The binder covers a largely helical surface of a pentatricopeptide repeat-containing protein from Lamiales, where a patch of valine, phenylalanine and leucine side chains is bordered by lysines and arginines. All structures and binding outcomes described here come from computation, and none has been measured.

The target sequence is: MPISISITRYSSFLIALKTPDCSLKRLLLFSTCSSVAAENFLTHLQKDESNVEKNLDAVSAKLDSRCITQVLERCAIDKPKLGVRFFIWAALHPTYRHTSYMYEKACKLLDVERNPRVITDVIDEYRAEGFVVSVKMFKVVLNLLRAAKDANLGLWV

The starting design, a 66-residue minibinder, is: MNLEEMSPDELIMLFIERIVRRRRRERGEDEEEEEEEVEEIIEILADMFGKDPDILRFLYRIKASQ

Folding the sequences together gives this model.
């Protein structure tokens, strides 16, 4: 992607800084990696109408709270249902588990409290696509509804 | 039926029945992992409805035995 001349000079510049504390470099790299990962997930989320979860499975980026937050922030603008699908998909990933903080963050970013139908619409899409709602998926949905405590639980079916 | 008009106790029983149904459908070699998931769901429901989790666990066991 970048021209090799630019990459070589940038790498030399970082080395020339001679910072003894790698925390600043790691913080900058972590921020950049999370943004690259988020763009990768977003690109695959916005592909054609093929199975969203299959497209997400093809992404070889690491899941972490920063990446997930950035994906949800972008989805919240105009495609909150995709944000919910991404969040559920991430929760079912074998090597990642959402914290309570992430459930609260997702609820706020996707405005579940004001529009809990975003969740029920996603469940309807899953059923129409032939997905079976597992016990684990049910738990994830309930955790989102708990985080949106003032949301209308009666909209769930 | 409008789910918003259900009492909290009716909603709890609906959720418990859905857990039992899903568990019966998913029976397999990972029953210990599924038991952990069910325990987590019971804690979530107890928190959401302000109920004692031991009561909800008891209701689950009754429904699961039917």
């Amino acid at each position: 992607m970048p021209i090799s001349i630019s990459i070589t000079r940038y790498s030399s510049f970082l080395i020339a800084l001679k910072t003894p504390d790698c925390s600043l470099k790691r913080l900058l790299l972590f921020s950049t990696c999370s943004s690259v990962a988020a763009e990768n997930f977003l690109t695959h989320l916005q592909k054609d109408e093929s199975n969203v979860e299959k497209n997400l499975d093809a992404v070889s980026a690491k899941l972490d709270s920063r990446c997930i937050t950035q994906v949800l922030e972008r989805c919240a603008i105009d495609k909150p249902k995709l944000g919910v699908r991404f969040f559920i998909w991430a929760a079912l990933h074998p090597t990642y588990r959402h914290t309570s903080y992430m459930y609260e963050k997702a609820c706020k970013l996707l405005d579940v409290e004001r529009n809990p139908r975003v969740i029920t619409d996603v469940i309807d899409e899953y059923r129409a696509e032939g997905f079976v709602v597992s016990v684990k998926m049910f738990k994830v949905v309930l955790n989102l509804l708990r985080a949106a405590k003032d949301a209308n639980l009666g909209l769930w079916v | 039926m409008n789910l918003e008009e259900m009492s909290p106790d009716e909603l709890i029983m609906l959720f418990i029945e859905r857990i039992v149904r899903r568990r019966r459908r998913e029976r397999g070699e990972d029953e210990e992992e599924e038991e952990e998931e069910v325990e987590e769901i019971i804690e979530i429901l107890a928190d959401m409805f302000g109920k004692d989790p031991d009561i909800l666990r008891f209701l689950y066991r009754i429904k699961a035995s039917q």

At the start, binder helix 1 lies against target Phe138, Leu142 and the stretch from Val132 to Val135. Helix 2 runs along target Lys136, Lys139, Leu142 and Arg146, presenting both acidic and nonpolar side chains. Each mutation is made in the best binder so far, called the working design.

Against the target, the Leu45Met design is predicted to perform worse than the starting design. Leu45, in helix 2, rests against target Leu142, whereas methionine only grazes it, and binder Arg25 loses its hydrogen bond to the backbone of target Val133. The branched leucine probably fits this spot better than a flexible chain, and it stays.

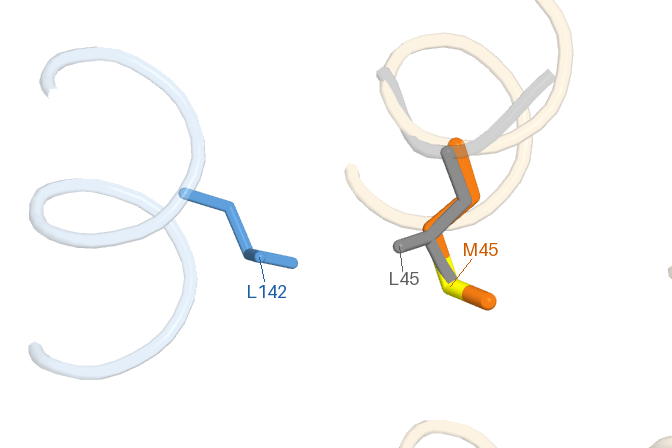
Leu45Met beside target Leu142, with the old side chain in gray, the new one in orange and the target in blue. Here and below, any dashes link polar atoms that lie close in one sampled model; only those that persist from model to model count as bonds in the text.

When Phe15Tyr is modeled, the complex is stabilized. This helix 1 ring keeps its contacts with target Phe138 and Leu142, adds Gly154 and Leu155, and now hydrogen-bonds to the backbone of Ala151, Gly154 and Leu155. The added hydroxyl appears to supply polar anchoring without sacrificing aromatic packing. Tyr15 enters the working design.

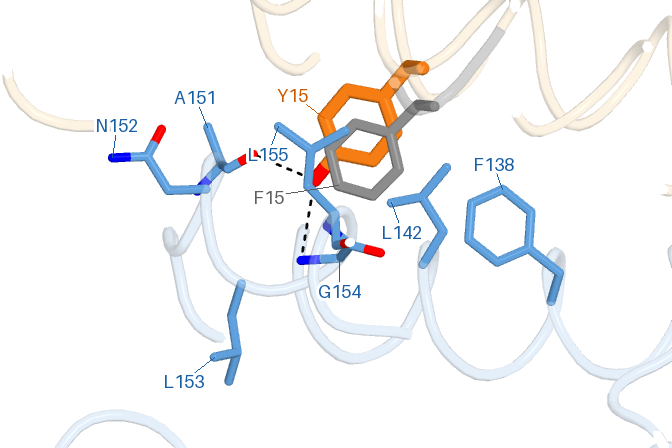
Phe15Tyr with target Phe138, Leu142 and Ala151 through Leu155.

The predicted effect of Leu14Phe is weaker binding. Leu14 in helix 1 lies against target Leu155, but phenylalanine finds no lasting partner. Binder Leu3 also leaves Leu155, and Tyr15 loses its hydrogen bond to target Ala151 and its packing against Gly154. New contacts from binder Met48 and Phe49 to target Leu153 apparently do not compensate, and Leu14 is retained.

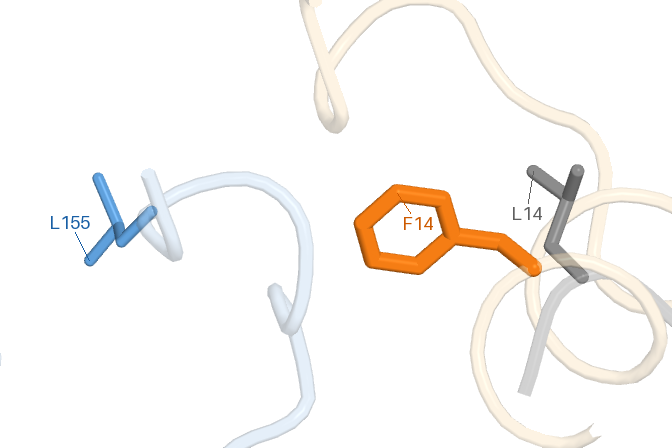
Leu14Phe with target Leu155.

With Glu40Leu, the binder is expected to bind far less avidly. Glu40 in helix 2 forms salt bridges with target Arg97 and Lys139, which leucine cannot do. The mutant cannot be placed reliably on the target, so its contacts are unknown, but loss of this charge pairing is a plausible cause. The mutation is dropped.

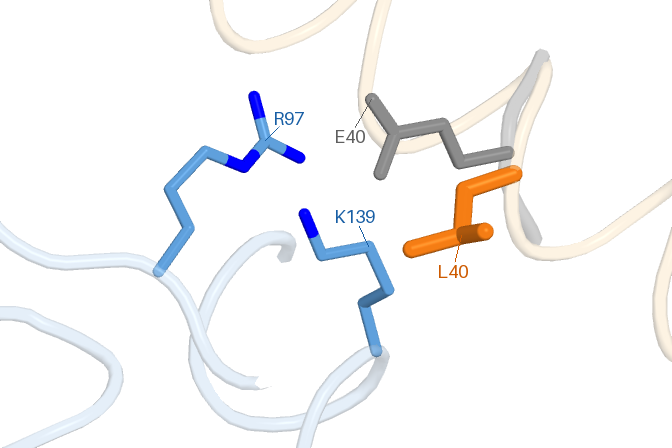
Glu40Leu, laid onto the earlier design's pose, with target Arg97 and Lys139.

The Leu11Lys design, set against the working design, is predicted to be a far stronger binder. Lysine preserves the contact that this helix 1 position makes with target Leu155 and adds a hydrogen bond to Asn152. Its hydrocarbon stem can stand in for leucine while its amine reaches a polar partner, which may explain the gain. Lys11 is carried forward with Tyr15.

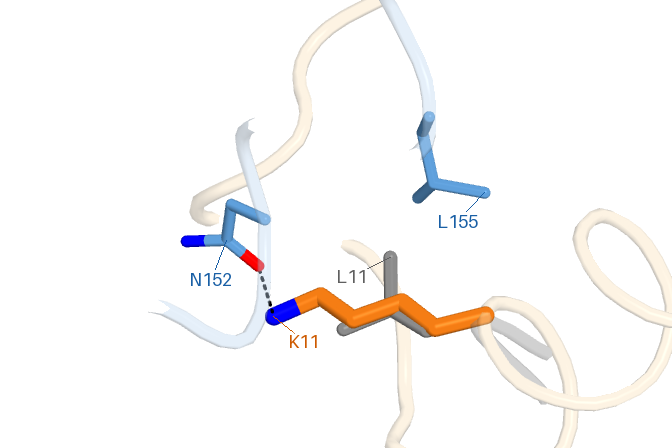
Leu11Lys with target Asn152 and Leu155.

Incorporating Arg22Leu is not expected to alter affinity appreciably. Arg22 in helix 1 touches target Val133 and Phe138 and hydrogen-bonds to the backbone of Val133 and Val157, but sits near the like charge of Arg127. Leucine keeps only the Phe138 contact, while binder Arg18 and Leu45 pick up target Phe138 and Leu142, respectively. Reduced repulsion and new packing may offset the lost bonds. Arg22 remains.

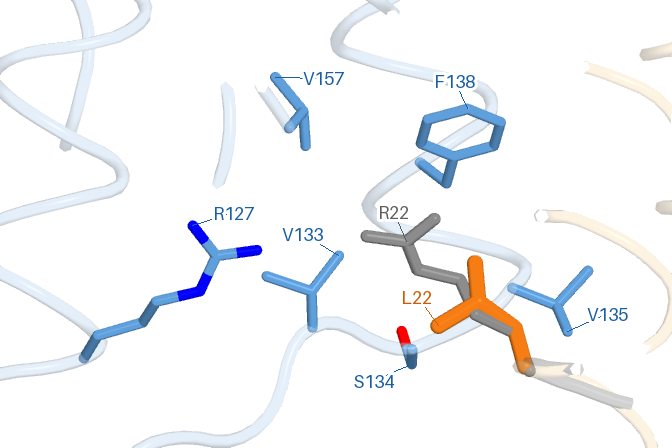
Arg22Leu with target Arg127, Val133, Phe138 and Val157.

The Glu34Leu design is computed to perform better against the target than the working design. Glutamate at this helix 2 position only brushes target Val135, whereas leucine settles against it. A nonpolar neighbor presumably suits the valine better than a carboxylate, which is costly to remove from water. Leu34 joins Lys11 and Tyr15 in the working design.

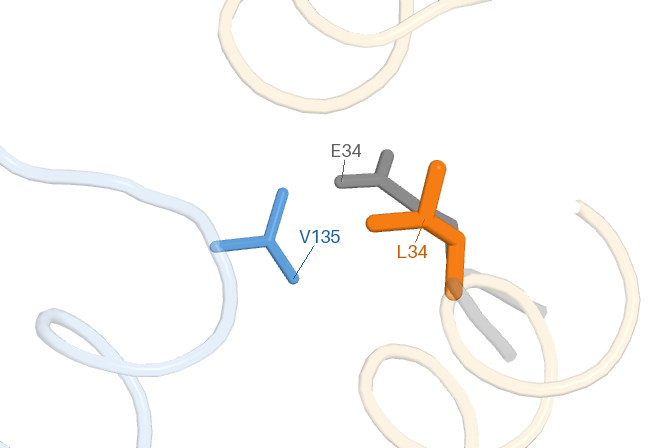
Glu34Leu with target Val135.

When Arg22Met is modeled, the stability of the complex is essentially unaffected. Like leucine, methionine keeps target Phe138, gives up arginine's bonds to the target backbone and removes the charge near Arg127. Elsewhere, binder Arg25 hydrogen-bonds to the backbone of target Val133, and binder Ile41 and Met48 reach target Val135 and Leu145. Gains and losses again seem to cancel, and the mutation is not kept.

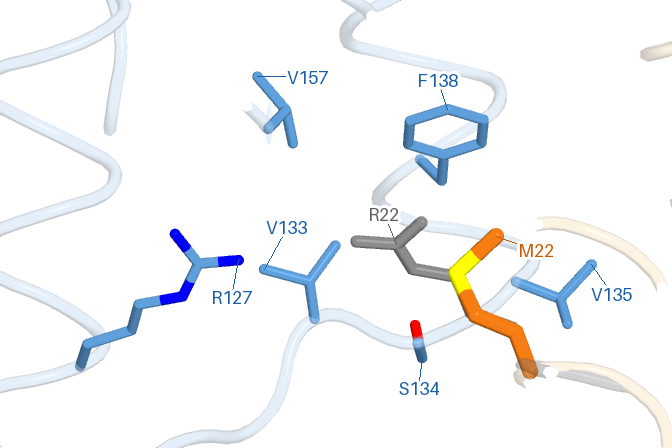
Arg22Met with target Arg127, Val133, Phe138 and Val157.

The modeled effect of Glu37Gln is that binding becomes neither stronger nor weaker. Either side chain extends from helix 2 to lie along target Lys136 and Lys139, and the salt bridge to Lys139 becomes a hydrogen bond. Binder Arg25 also gains a bond to the backbone of target Val133. A neutral polar group appears sufficient here, though the working design keeps Glu37.

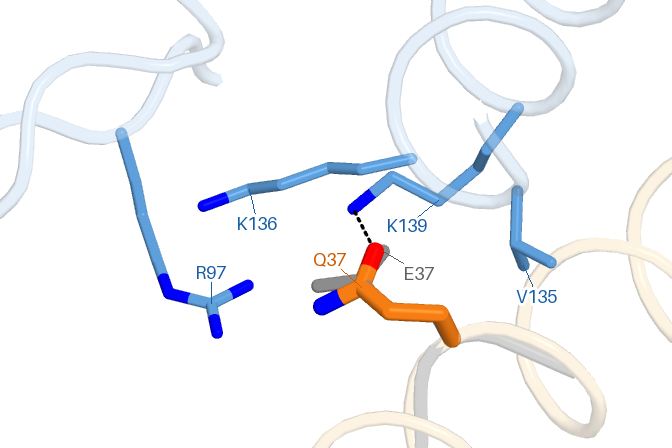
Glu37Gln with target Arg97, Val135, Lys136 and Lys139.

With Glu43Arg, the binder is predicted to bind much as before. Both residues at this helix 2 position make only marginal contact with target Arg146, probably too little for even a charge reversal to matter. The working design is unchanged.

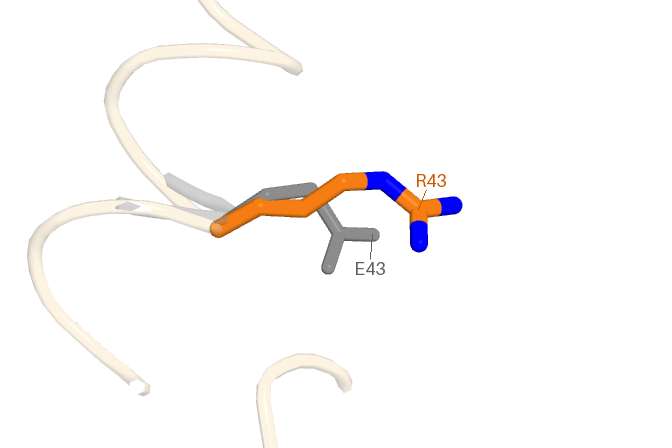
Glu43Arg, with no target residue close enough to be drawn.

Arg22Leu, now made in the presence of Leu34, gives a predicted binder roughly equivalent to the working design. Leucine again touches only target Phe138. Binder Arg18 gains contact with that ring and takes over hydrogen bonding to the backbone of target Val157, suggesting that a neighbor can cover part of the role of Arg22. The mutation is not adopted.

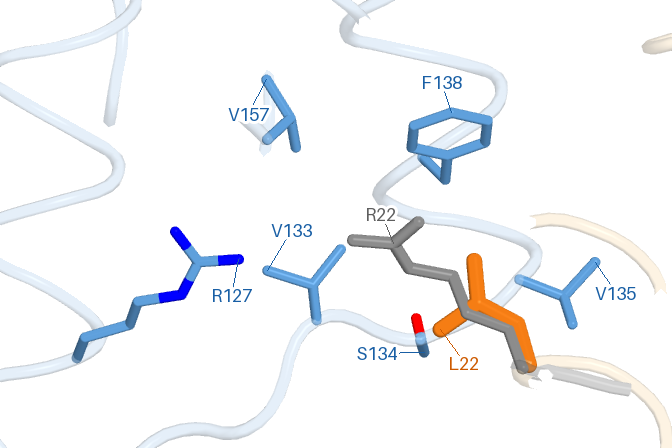
Arg22Leu with target Arg127, Val133 through Val135, Phe138 and Val157.

Incorporating Phe49Met is predicted to leave affinity about the same. Phe49 in helix 2 sits against target Ala151, which methionine scarcely reaches. Binder Ile41 and Met48 gain contacts with target Val135 and Leu145, respectively, perhaps making up the difference. Phe49 stays.

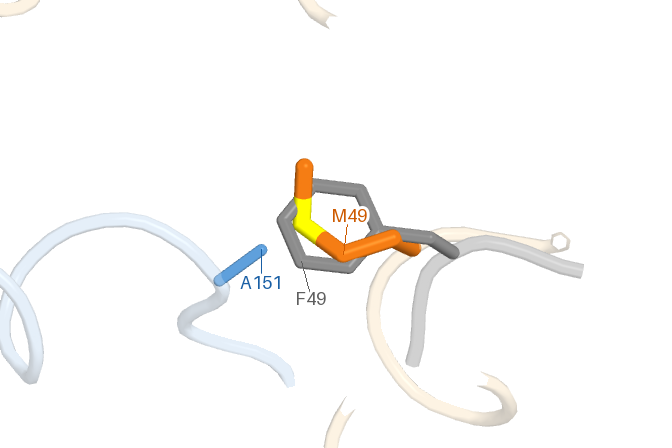
Phe49Met with target Ala151.

Against the target, the Arg18Trp design is predicted to perform far worse than the working design. Arg18 in helix 1 lies against target Leu155 and hydrogen-bonds to its backbone. Tryptophan instead contacts target Val133, Phe138, Trp156 and Val157, while binder Tyr15 loses its own bond to Leu155 and binder Arg22 shifts its packing from Val133 to Val135. The added nonpolar contact seems a poor exchange for the hold on Leu155, and Arg18 is retained.

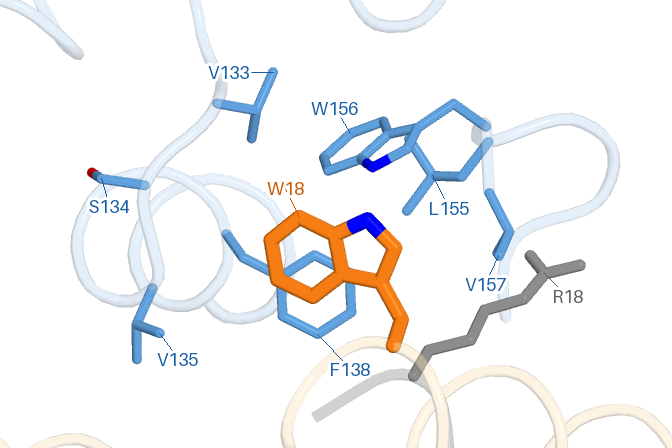
Arg18Trp with target Val133, Phe138, Leu155, Trp156 and Val157.

When Glu26Gln is modeled, the complex is about as stable as before. Both side chains at this helix 1 position touch target Ser134 and Val135 and hydrogen-bond to the Val135 backbone, so the interaction does not appear to need a charge. The working design keeps Glu26.

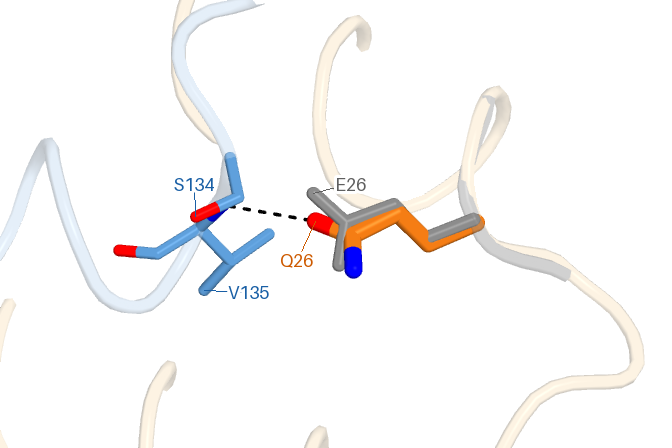
Glu26Gln with target Ser134 and Val135.

The expected effect of Met48Glu is much weaker binding. Met48 in helix 2 spans target Arg146 and Ala151, but glutamate keeps only Ala151 and forms no salt bridge with the arginine. Binder Asp47 and Phe49 lose their packing against Arg146 and Ala151, respectively, and Tyr15 loses its bond to target Gly154. Despite the nearby positive charge, the site seems to prefer a nonpolar chain, and Met48 remains.

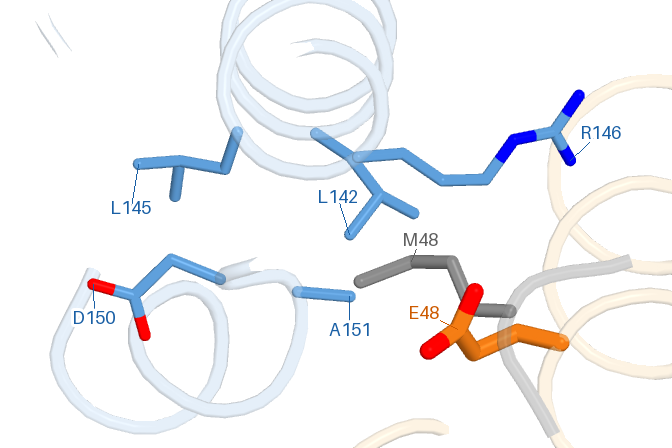
Met48Glu with target Leu142, Leu145, Arg146, Asp150 and Ala151.

With Glu43Asp, the binder is expected to hold the target about as well as before. The shorter side chain gives up a glancing contact with target Arg146 and gains no other. Together with the arginine result, this suggests that position 43 contributes little to the interface. The mutation is not carried forward.

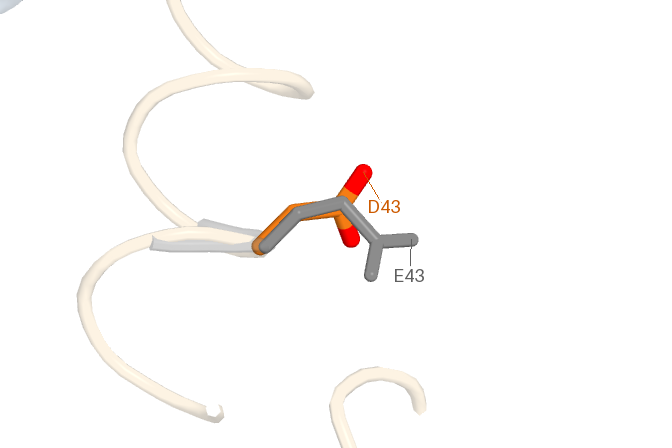
Glu43Asp, with no target residue near enough to be shown.

The Ile44Gln design, set against the working design, is computed to be a far weaker binder. Ile44 in helix 2 nestles among target Leu142, Asn143 and Arg146. The mutant has no dependable bound structure from which to read new contacts, but a polar amide probably substitutes poorly for a branched hydrocarbon here. Ile44 is kept.

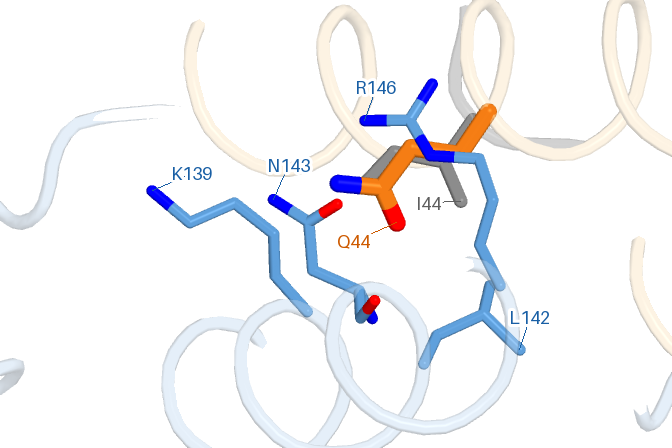
Ile44Gln, laid onto the earlier design's pose, with target Lys139, Leu142, Asn143 and Arg146.

Incorporating Glu5Gly leaves the predicted affinity essentially unaltered. This binder loop position has no persistent contact with the target in either form. Binder Met1 comes to rest on target Leu155 and Trp156, without evident benefit, and Glu5 stays.

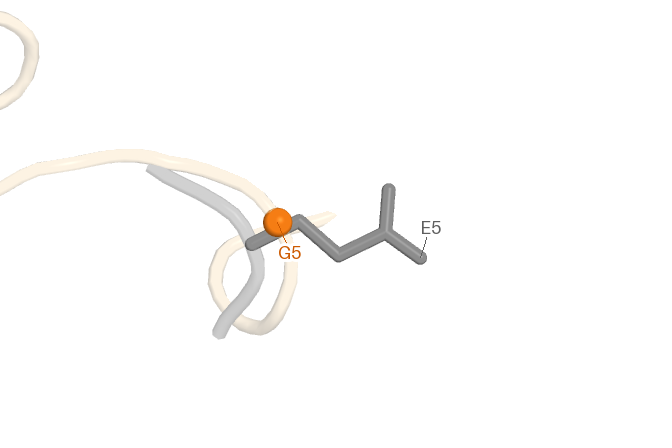
Glu5Gly, with no target residue close enough to be drawn.

Against the target, the Tyr15Gln design is predicted to perform far worse than the working design. Glutamine still touches target Leu155 and bonds to the Gly154 backbone, but loses the packing against Phe138, Leu142 and Gly154 and the bonds to Ala151 and Leu155. New contacts by binder Leu3, Ile41 and Met48 do not rescue it. A polar group without the ring appears insufficient, and Tyr15 is retained.

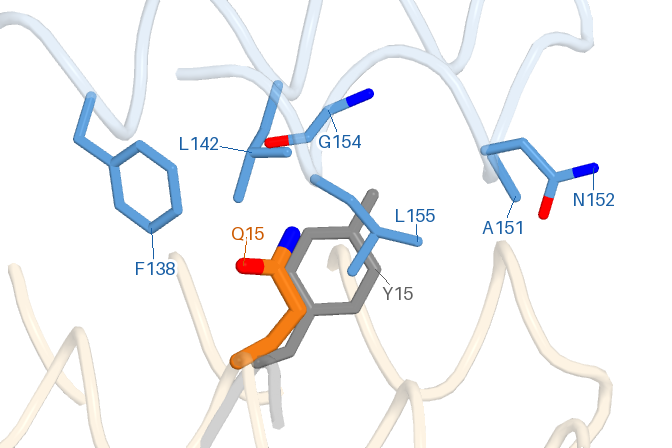
Tyr15Gln with target Phe138, Leu142, Ala151, Asn152, Gly154 and Leu155.

The best design overall is Leu11Lys + Phe15Tyr + Glu34Leu. It is predicted to bind far better than the starting design, and its interface is modeled with confidence.

Its sequence is: MNLEEMSPDEKIMLYIERIVRRRRRERGEDEEELEEEVEEIIEILADMFGKDPDILRFLYRIKASQ

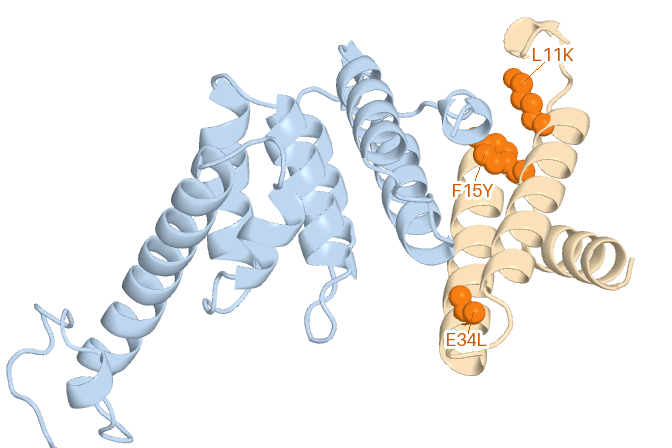
The whole final complex, with the target in pale blue, the binder in pale orange and the side chains of Leu11Lys + Phe15Tyr + Glu34Leu as orange spheres.

The predictions favor a binder that covers the target's nonpolar patch while hydrogen-bonding to the segment from Ala151 to Leu155. On helix 1, this means tyrosine at position 15, linking target Phe138 and Leu142 to that segment's backbone, lysine at 11 to reach Asn152, and leucine at 14 and arginine at 18 to hold Leu155. On helix 2, they favor nonpolar side chains at 34, 44, 45 and 48, facing target Val135, Leu142, Arg146 and Ala151, and an acid at 40 to pair with Arg97 and Lys139.

Binder positions 5, 22, 43 and 49 tolerate the replacements tried, and glutamine serves about as well as glutamate at 26 and 37. The changes to avoid, according to the predictions, are bulky aromatic residues at 14 and 18, methionine at 45, loss of the ring at 15 or the acid at 40, and polar or charged replacements at 44 and 48.